# Reading a minibinder interface against a DUF5071 protein

The target is a DUF5071 domain-containing protein from Bacillales: MDHLREYLPKDKHDFESVAVLKGLEREKITELIPNLLEWLRDMNWPIAAEIARLLLRYPEEVIPHLWMVLRSGDEIWKYWCLEYLVGELPRIHFLVFKEELERIANQPTRGEELEEVHSAARRVLEFFGTN

The starting binder has 65 residues: PSRNRDAAPSEREGRYGRMTREERKAALRFAAPIVRDLLERGDYSEEDREALRILLARIEALIAQ

Modelled complex:
Amino acid sequence: MDHLREYLPKDKHDFESVAVLKGLEREKITELIPNLLEWLRDMNWPIAAEIARLLLRYPEEVIPHLWMVLRSGDEIWKYWCLEYLVGELPRIHFLVFKEELERIANQPTRGEELEEVHSAARRVLEFFGTN
Amino acid sequence: PSRNRDAAPSEREGRYGRMTREERKAALRFAAPIVRDLLERGDYSEEDREALRILLARIEALIAQ
């Protein structure tokens, strides 16, 4: 595990580390997923979008950590993960989240409403529902 | 939504770069019953049901590693 920490981005401009991450073995990158997912707390950080695209290569492995985000109480993190990950999943992986997205869309918590998480959930549901 | 203006992950106090194998497995063990429950309750086409079964099997295999 100590060697894997060296692969993590060192700051918000560390595109070189992201490029190296794209070449890592599946076993190594999947141990880093929780740490990489932290970069989606603010999609305005320069490397965040490339990290999101990287994570989408491993949809099965990302699902458990996306559920931890949905339970976290960090509504901004939820918003960005819905927009950049859940909304970009293959249909079968999206189905895992469909009921929770319906709950967010129709019965948001106060925090989910304030941070517009319900609007993101509606957009994702609409995208998959029209397919 | 509001911007998250907290320090970047690499600048925060905490466990950035310190995720245990057991924490990863705990997340997988949390996800498997969600997929299983969807298979029991959901009104899915047979095609979607088969795809969910394959997904569940893959999650369970990851837990076993």

The binder opens with a long loop that lies across target W39 and W45. Its two helices cover a largely hydrophobic patch formed by target I63, P64, W67, I92, L95 and V96, with salt bridges around the rim.

All structures and outcomes here are computed, so every binding verdict is a prediction from a modelled interface. Each step is compared with the parent sequence, the best design so far. Substituted residues belong to the binder, and the partners they contact belong to the target.

## Step 1: R21->E and L38->Y

Q: What do a charge reversal and an aromatic ring do in helix 1?

A: Predicted affinity is lower, so the parent stays. R21 forms a salt bridge with target E31, whereas E21 puts like charges together. Y38 keeps leucine's contacts with V96 and E99 and hydrogen bonds to the V96 backbone, but binder V35 loses V96. Repulsion is a plausible cause, though neither substitution is tested alone.

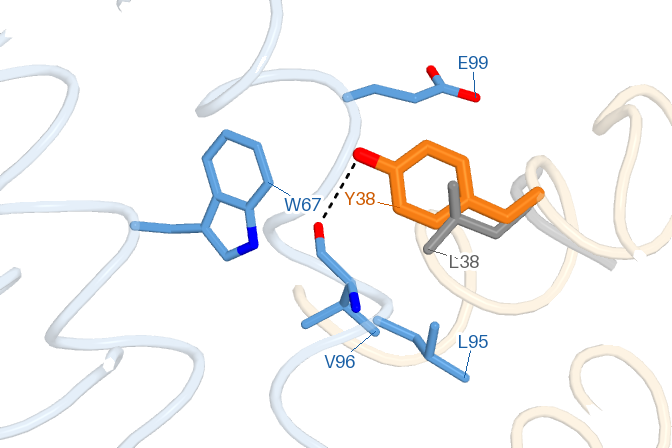
L38->Y near target W67, L95, V96 and E99, with the old side chain gray, the new one orange and target residues blue. These views use one predicted model apiece and draw its polar contacts as dashes; the text counts only contacts that most of the models share.

## Step 2: R18->H and A27->S

Q: How does histidine in the loop fare with serine in helix 1?

A: The design ranks higher and becomes the parent sequence. R18 sits near target R5, another positive charge, while H18 only grazes N35. S27 rests against P64 as alanine does. Relief of repulsion may explain the gain, but the substitutions arrive together.

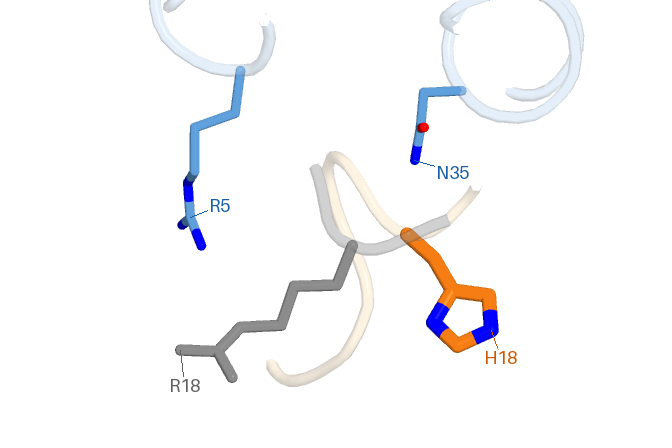
R18->H with target R5 and N35.

## Step 3: P1->A and M19->R

Q: What follows from changing two nonpolar loop residues?

A: Predicted affinity holds level, and the parent is kept. A1 gives up proline's contacts with target Y79, W80 and E115. R19 retains P34 but loses methionine's contacts with E31 and H65. Binder R3 settles against I76, Y79 and W80, perhaps compensating.

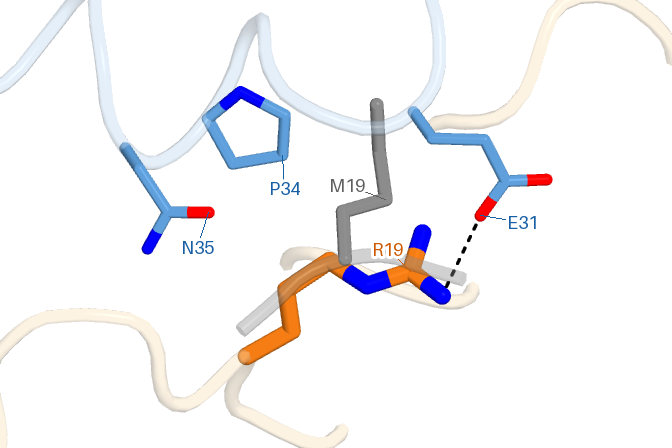
M19->R with target E31, P34 and N35, the old binder overlaid on the new pose.

## Step 4: R41->H and A51->V

Q: What about histidine in helix 1 and valine in helix 2?

A: The pair ranks about the same and is set aside. H41 loses arginine's salt bridge to target E99, while the larger V51 reaches L95 as well as I92. Loss and gain may cancel.

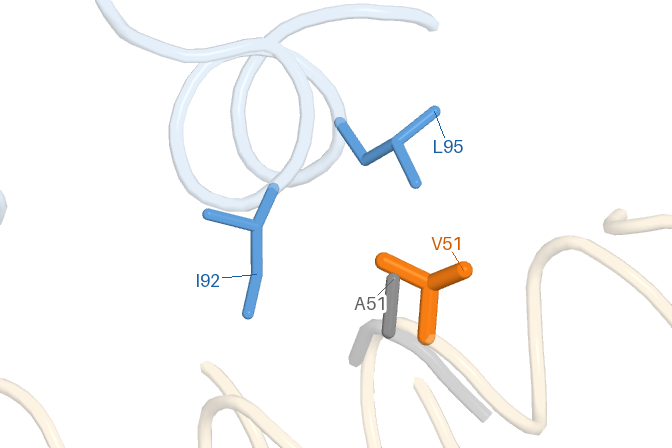
A51->V with target I92 and L95.

## Step 5: A8->T and A51->L

Q: What happens when alanines in the loop and helix 2 grow?

A: The modelled interface improves, and both substitutions are carried forward. T8 keeps target W39 and W45 and adds K12. L51 extends from I92 to R91 and L95. Larger side chains probably fill spare room, though the credit cannot be divided.

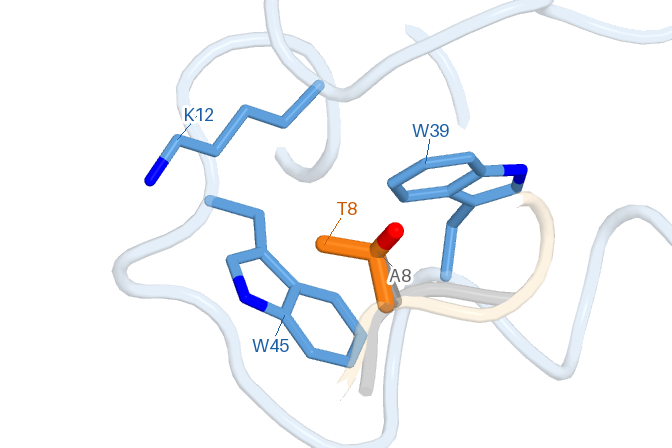
A8->T with target K12, W39 and W45.

## Step 6: S10->D and L52->M

Q: How do an acid in the loop and methionine in helix 2 compare?

A: Predicted affinity is similar, so the parent stands. D10 loses serine's hydrogen bond to the target K10 backbone and its contact with W39. M52, still hydrophobic, takes over leucine's contact with L95.

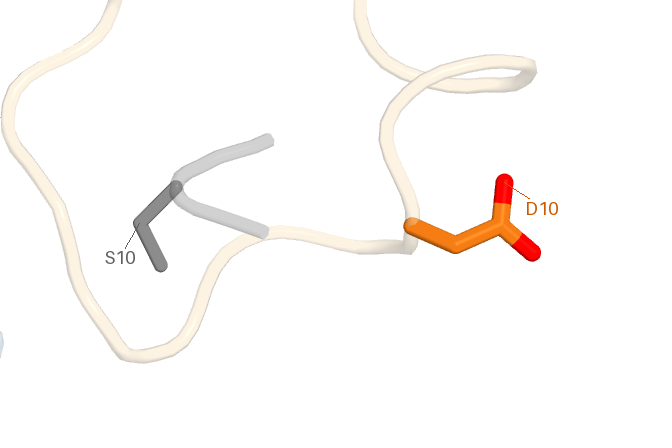
S10->D, the old binder overlaid on the new pose, with no target residue close enough to draw.

## Step 7: M19->Y and E23->L

Q: What do tyrosine in the loop and leucine in helix 1 bring?

A: The ranking scarcely moves, and neither is kept. Y19 trades target P34 for E38 and W77. L23 lies against P34 and H65, which glutamate only brushes, and reaches M68. Binder R12 loses a salt bridge to E38, possibly offsetting this packing.

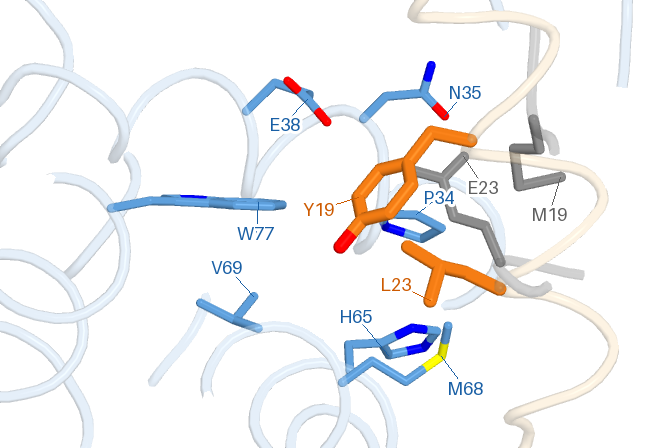
M19->Y and E23->L with target P34, E38, H65, M68 and W77.

## Step 8: E22->D and L55->R

Q: How do a shorter acid in helix 1 and arginine in helix 2 fare?

A: The design ranks far lower and is dropped. It cannot be placed reliably on the target, so its contacts are unknown. In the parent, E22 merely skims target M68, while L55 nestles among I63, I92 and H93. A charge in that largely hydrophobic spot is the likelier problem.

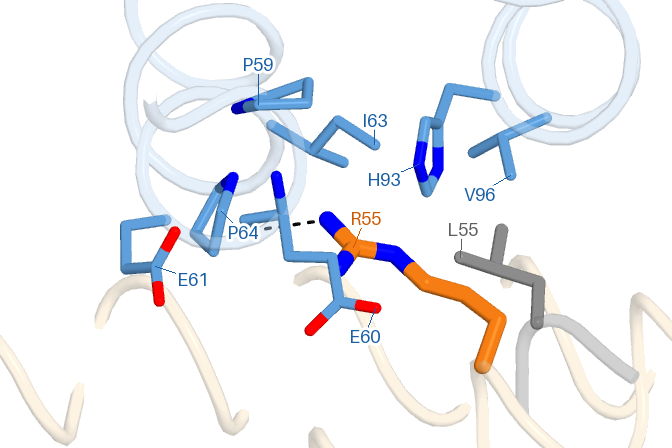
L55->R with target E60, I63, P64, H93 and V96.

## Step 9: L38->M and L55->H

Q: What if a leucine in each helix is replaced?

A: The modelled interface deteriorates sharply, and the parent remains. M38 shifts from target V96 to E99. H55 hydrogen bonds to H93 and touches V96 but loses I63 and I92, while binder A31 loses P64. Together with step 8, this suggests position 55 suits a nonpolar side chain, although M38 may contribute.

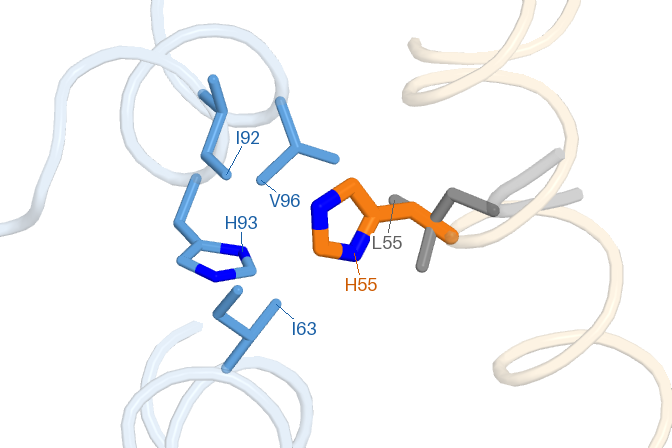
L55->H with target I63, I92, H93 and V96, the old binder overlaid on the new pose.

## Step 10: R15->M and A26->R

Q: What comes of removing a loop arginine and adding one to helix 1?

A: Predicted affinity is essentially unchanged, and the parent stays. R15 only grazes target N35, and M15 finds no lasting partner. R26 loses alanine's packing against P64 and H65 and its backbone hydrogen bond to H65. The contacts do not explain why this costs so little.

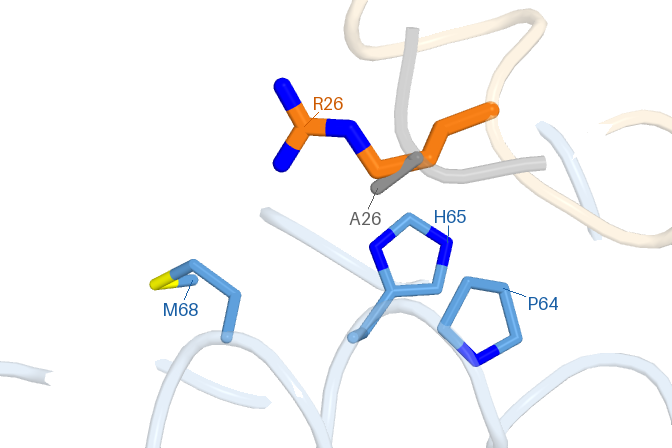
A26->R with target P64, H65 and M68.

## Step 11: R3->D and I34->L

Q: What do a loop charge reversal and a helix 1 isomer swap do?

A: They rank level with the parent and are not retained. D3 loses arginine's contact with target I76. L34 keeps W67 and adds V96, so either branched hydrophobe seems to fit.

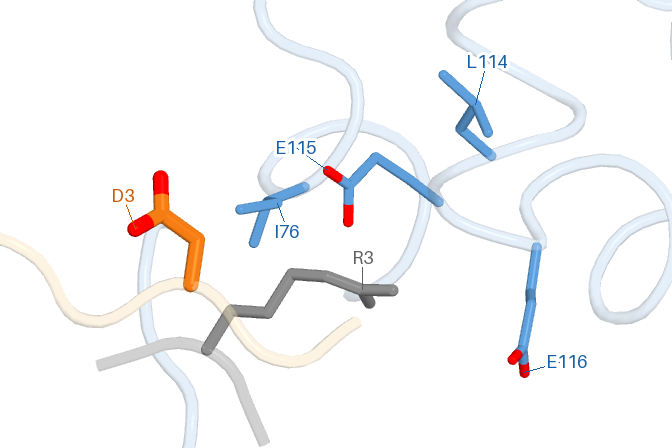
R3->D with target I76, L114, E115 and E116.

## Step 12: S2->V and E23->L

Q: How does leucine in helix 1 fare alongside valine in the loop?

A: The modelled interface is about as good, so the parent continues. Position 2 exchanges a faint contact with target N44 for one with I76. L23 turns glutamate's glancing contacts into packing against P34 and M68, again without evident benefit.

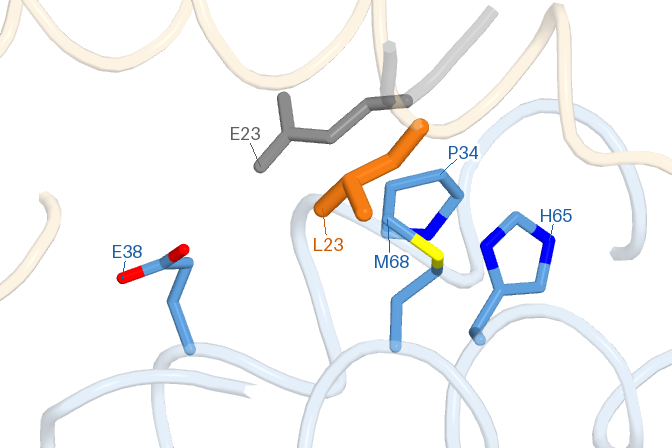
E23->L with target P34, E38, H65 and M68.

## Step 13: P1->T and L52->A

Q: What about threonine at the loop's tip and alanine in helix 2?

A: Predicted affinity is much lower, and both are discarded. T1 leaves target Y79 and W80 for E115. A52 no longer reaches L95, and binder Y44 loses its hydrogen bond to that residue's backbone. Since P1->A and L52->M each appear in neutral steps, lost bulk at 52 is the stronger suspect.

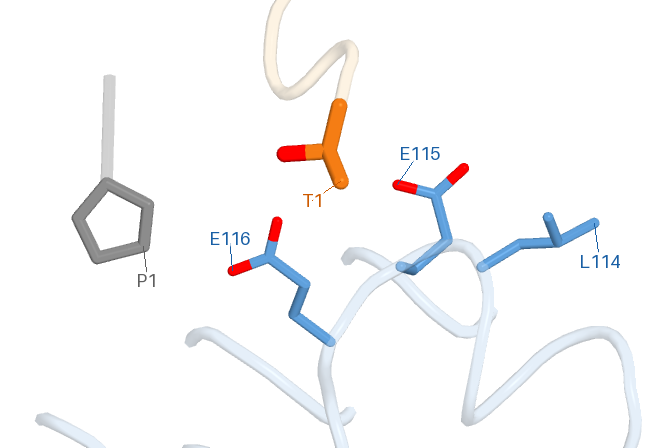
P1->T with target L114, E115 and E116, the old binder overlaid on the new pose.

## Step 14: N4->D and R58->E

Q: What happens with new acids in the loop and helix 2?

A: The design ranks about the same, leaving the parent in place. D4 loses asparagine's slight contacts with target D42 and N44. E58 replaces a salt bridge to E60 with a like-charge pairing. Solvent at the rim may soften the repulsion.

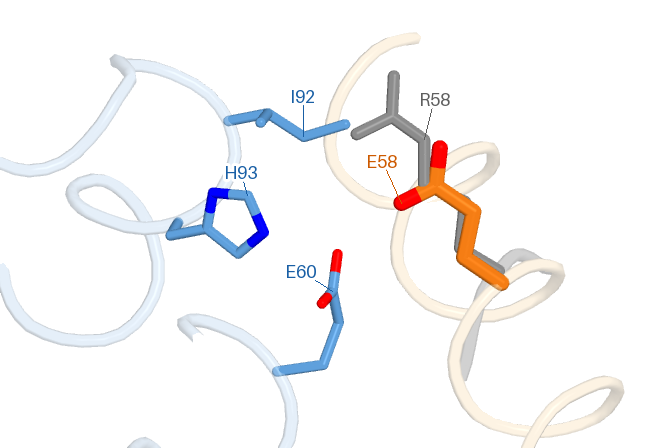
R58->E with target E60, I92 and H93.

## Step 15: R3->D and S10->I

Q: How does the loop respond to aspartate and isoleucine?

A: Predicted affinity shows no clear change, and neither is adopted. D3 again leaves target I76. I10 cannot form serine's side-chain hydrogen bond and only brushes P9 and K10. Binder S2 gains hydrogen bonds to E115, suggesting the loop can rearrange to compensate.

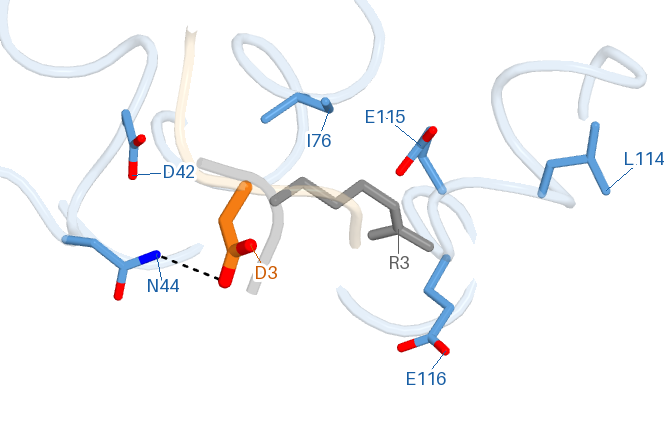
R3->D with target D42, N44, I76 and E115.

## Step 16: E23->G and P33->G

Q: What do two glycines do in helix 1?

A: They are expected to help, and this becomes the parent sequence. Direct contacts offer little explanation: position 23 swaps light contact with target P34 and H65 for E31, and position 33 has no stable partner before or after. Elsewhere, binder R24 gains a salt bridge to E61, despite nearing target R26, and binder F30 gains P64. The glycines may let the helix settle differently.

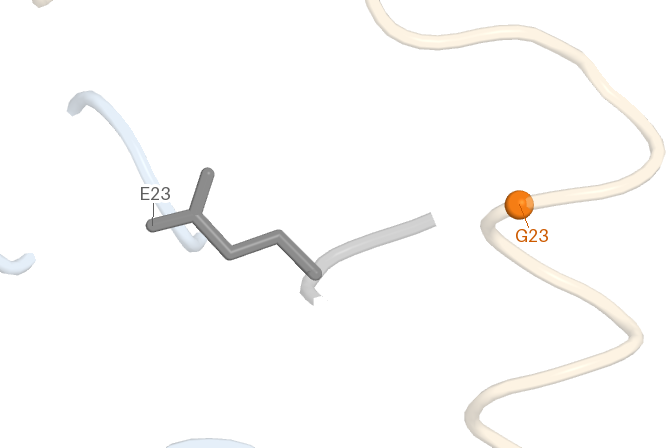
E23->G, the old binder overlaid on the new pose, with no target residue close enough to draw.

## Step 17: D6->N and Y44->F

Q: What follows from conservative changes in the opening and connecting loops?

A: The ranking holds steady, as does the parent. N6 loses aspartate's faint contact with target W45. F44 lacks the hydroxyl that bonds to the L95 backbone but still leans against L95, so the ring may be what matters.

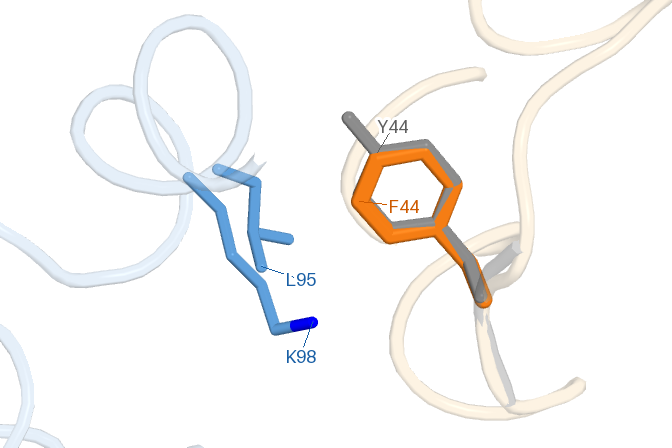
Y44->F with target L95 and K98.

## Step 18: A7->H and L51->I

Q: How do histidine in the loop and isoleucine in helix 2 compare?

A: Predicted affinity is comparable, and the parent is retained. H7 skims target W45, as alanine does. I51 loses R91 but preserves the hydrophobic contacts with I92 and L95, while binder R3 gains a salt bridge to E115.

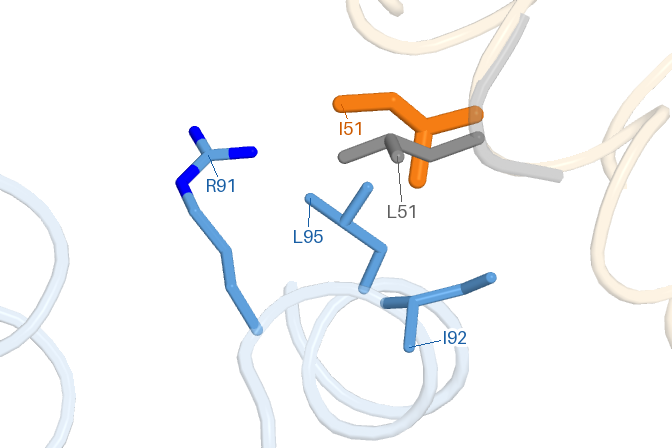
L51->I with target R91, I92 and L95.

## Step 19: S2->M and T8->E

Q: What do methionine and glutamate do in the opening loop?

A: The modelled interface neither improves nor deteriorates appreciably, so the parent stays. M2 loses a backbone hydrogen bond to target E115 and grazes I76. E8 keeps K12, W39 and W45, adds D11 and hydrogen bonds to the K12 backbone. These changes may balance.

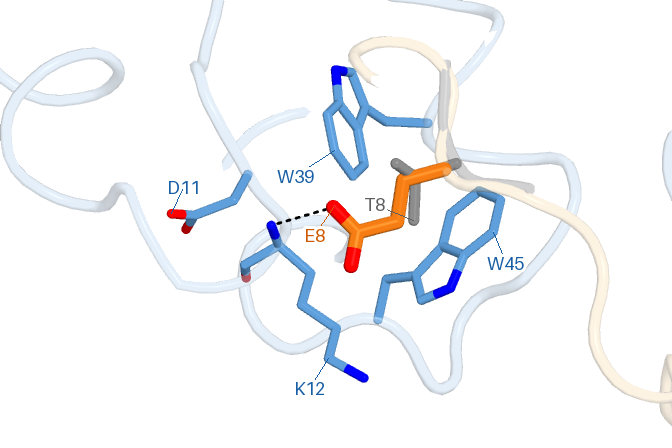
T8->E with target D11, K12, W39 and W45.

## The resulting design

The best design, from step 16, is: PSRNRDATPSEREGRYGHMTREGRKASLRFAAGIVRDLLERGDYSEEDRELLRILLARIEALIAQ

It carries A8->T, R18->H, E23->G, A27->S, P33->G and A51->L. It ranks far higher than the start, with a confidently predicted interface.

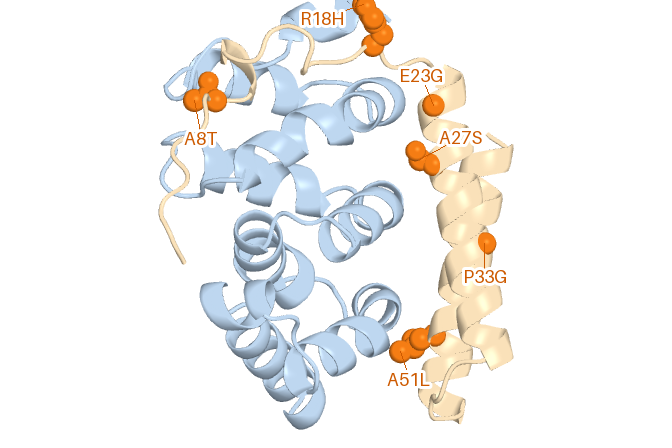
The final complex, with the target pale blue, the binder pale orange and side chains that differ from the start as orange spheres.

## What this target wants

The predictions favor hydrophobic coverage of target I63, I92 and L95. In helix 2, that means leucine at binder 55, leucine or methionine at 52, and leucine or isoleucine at 51, backed by an aromatic ring at loop position 44. In helix 1, binder F30, A31, I34 and L38 cover target P64, W67 and V96.

In the opening loop, binder T8, P9 and Y16 hold the surface around target W39 and W45, while the tip tolerates more variation. The models also favor the glycine pair at 23 and 33. Rim salt bridges from binder R41 and R58 appear individually dispensable.

The predictions argue most strongly against a charged or polar residue at 55 and a small one at 52. More tentatively, they disfavor an acid at 21 facing target E31 and arginine at 18 beside target R5. Because every substitution comes with a partner, these preferences remain inferences.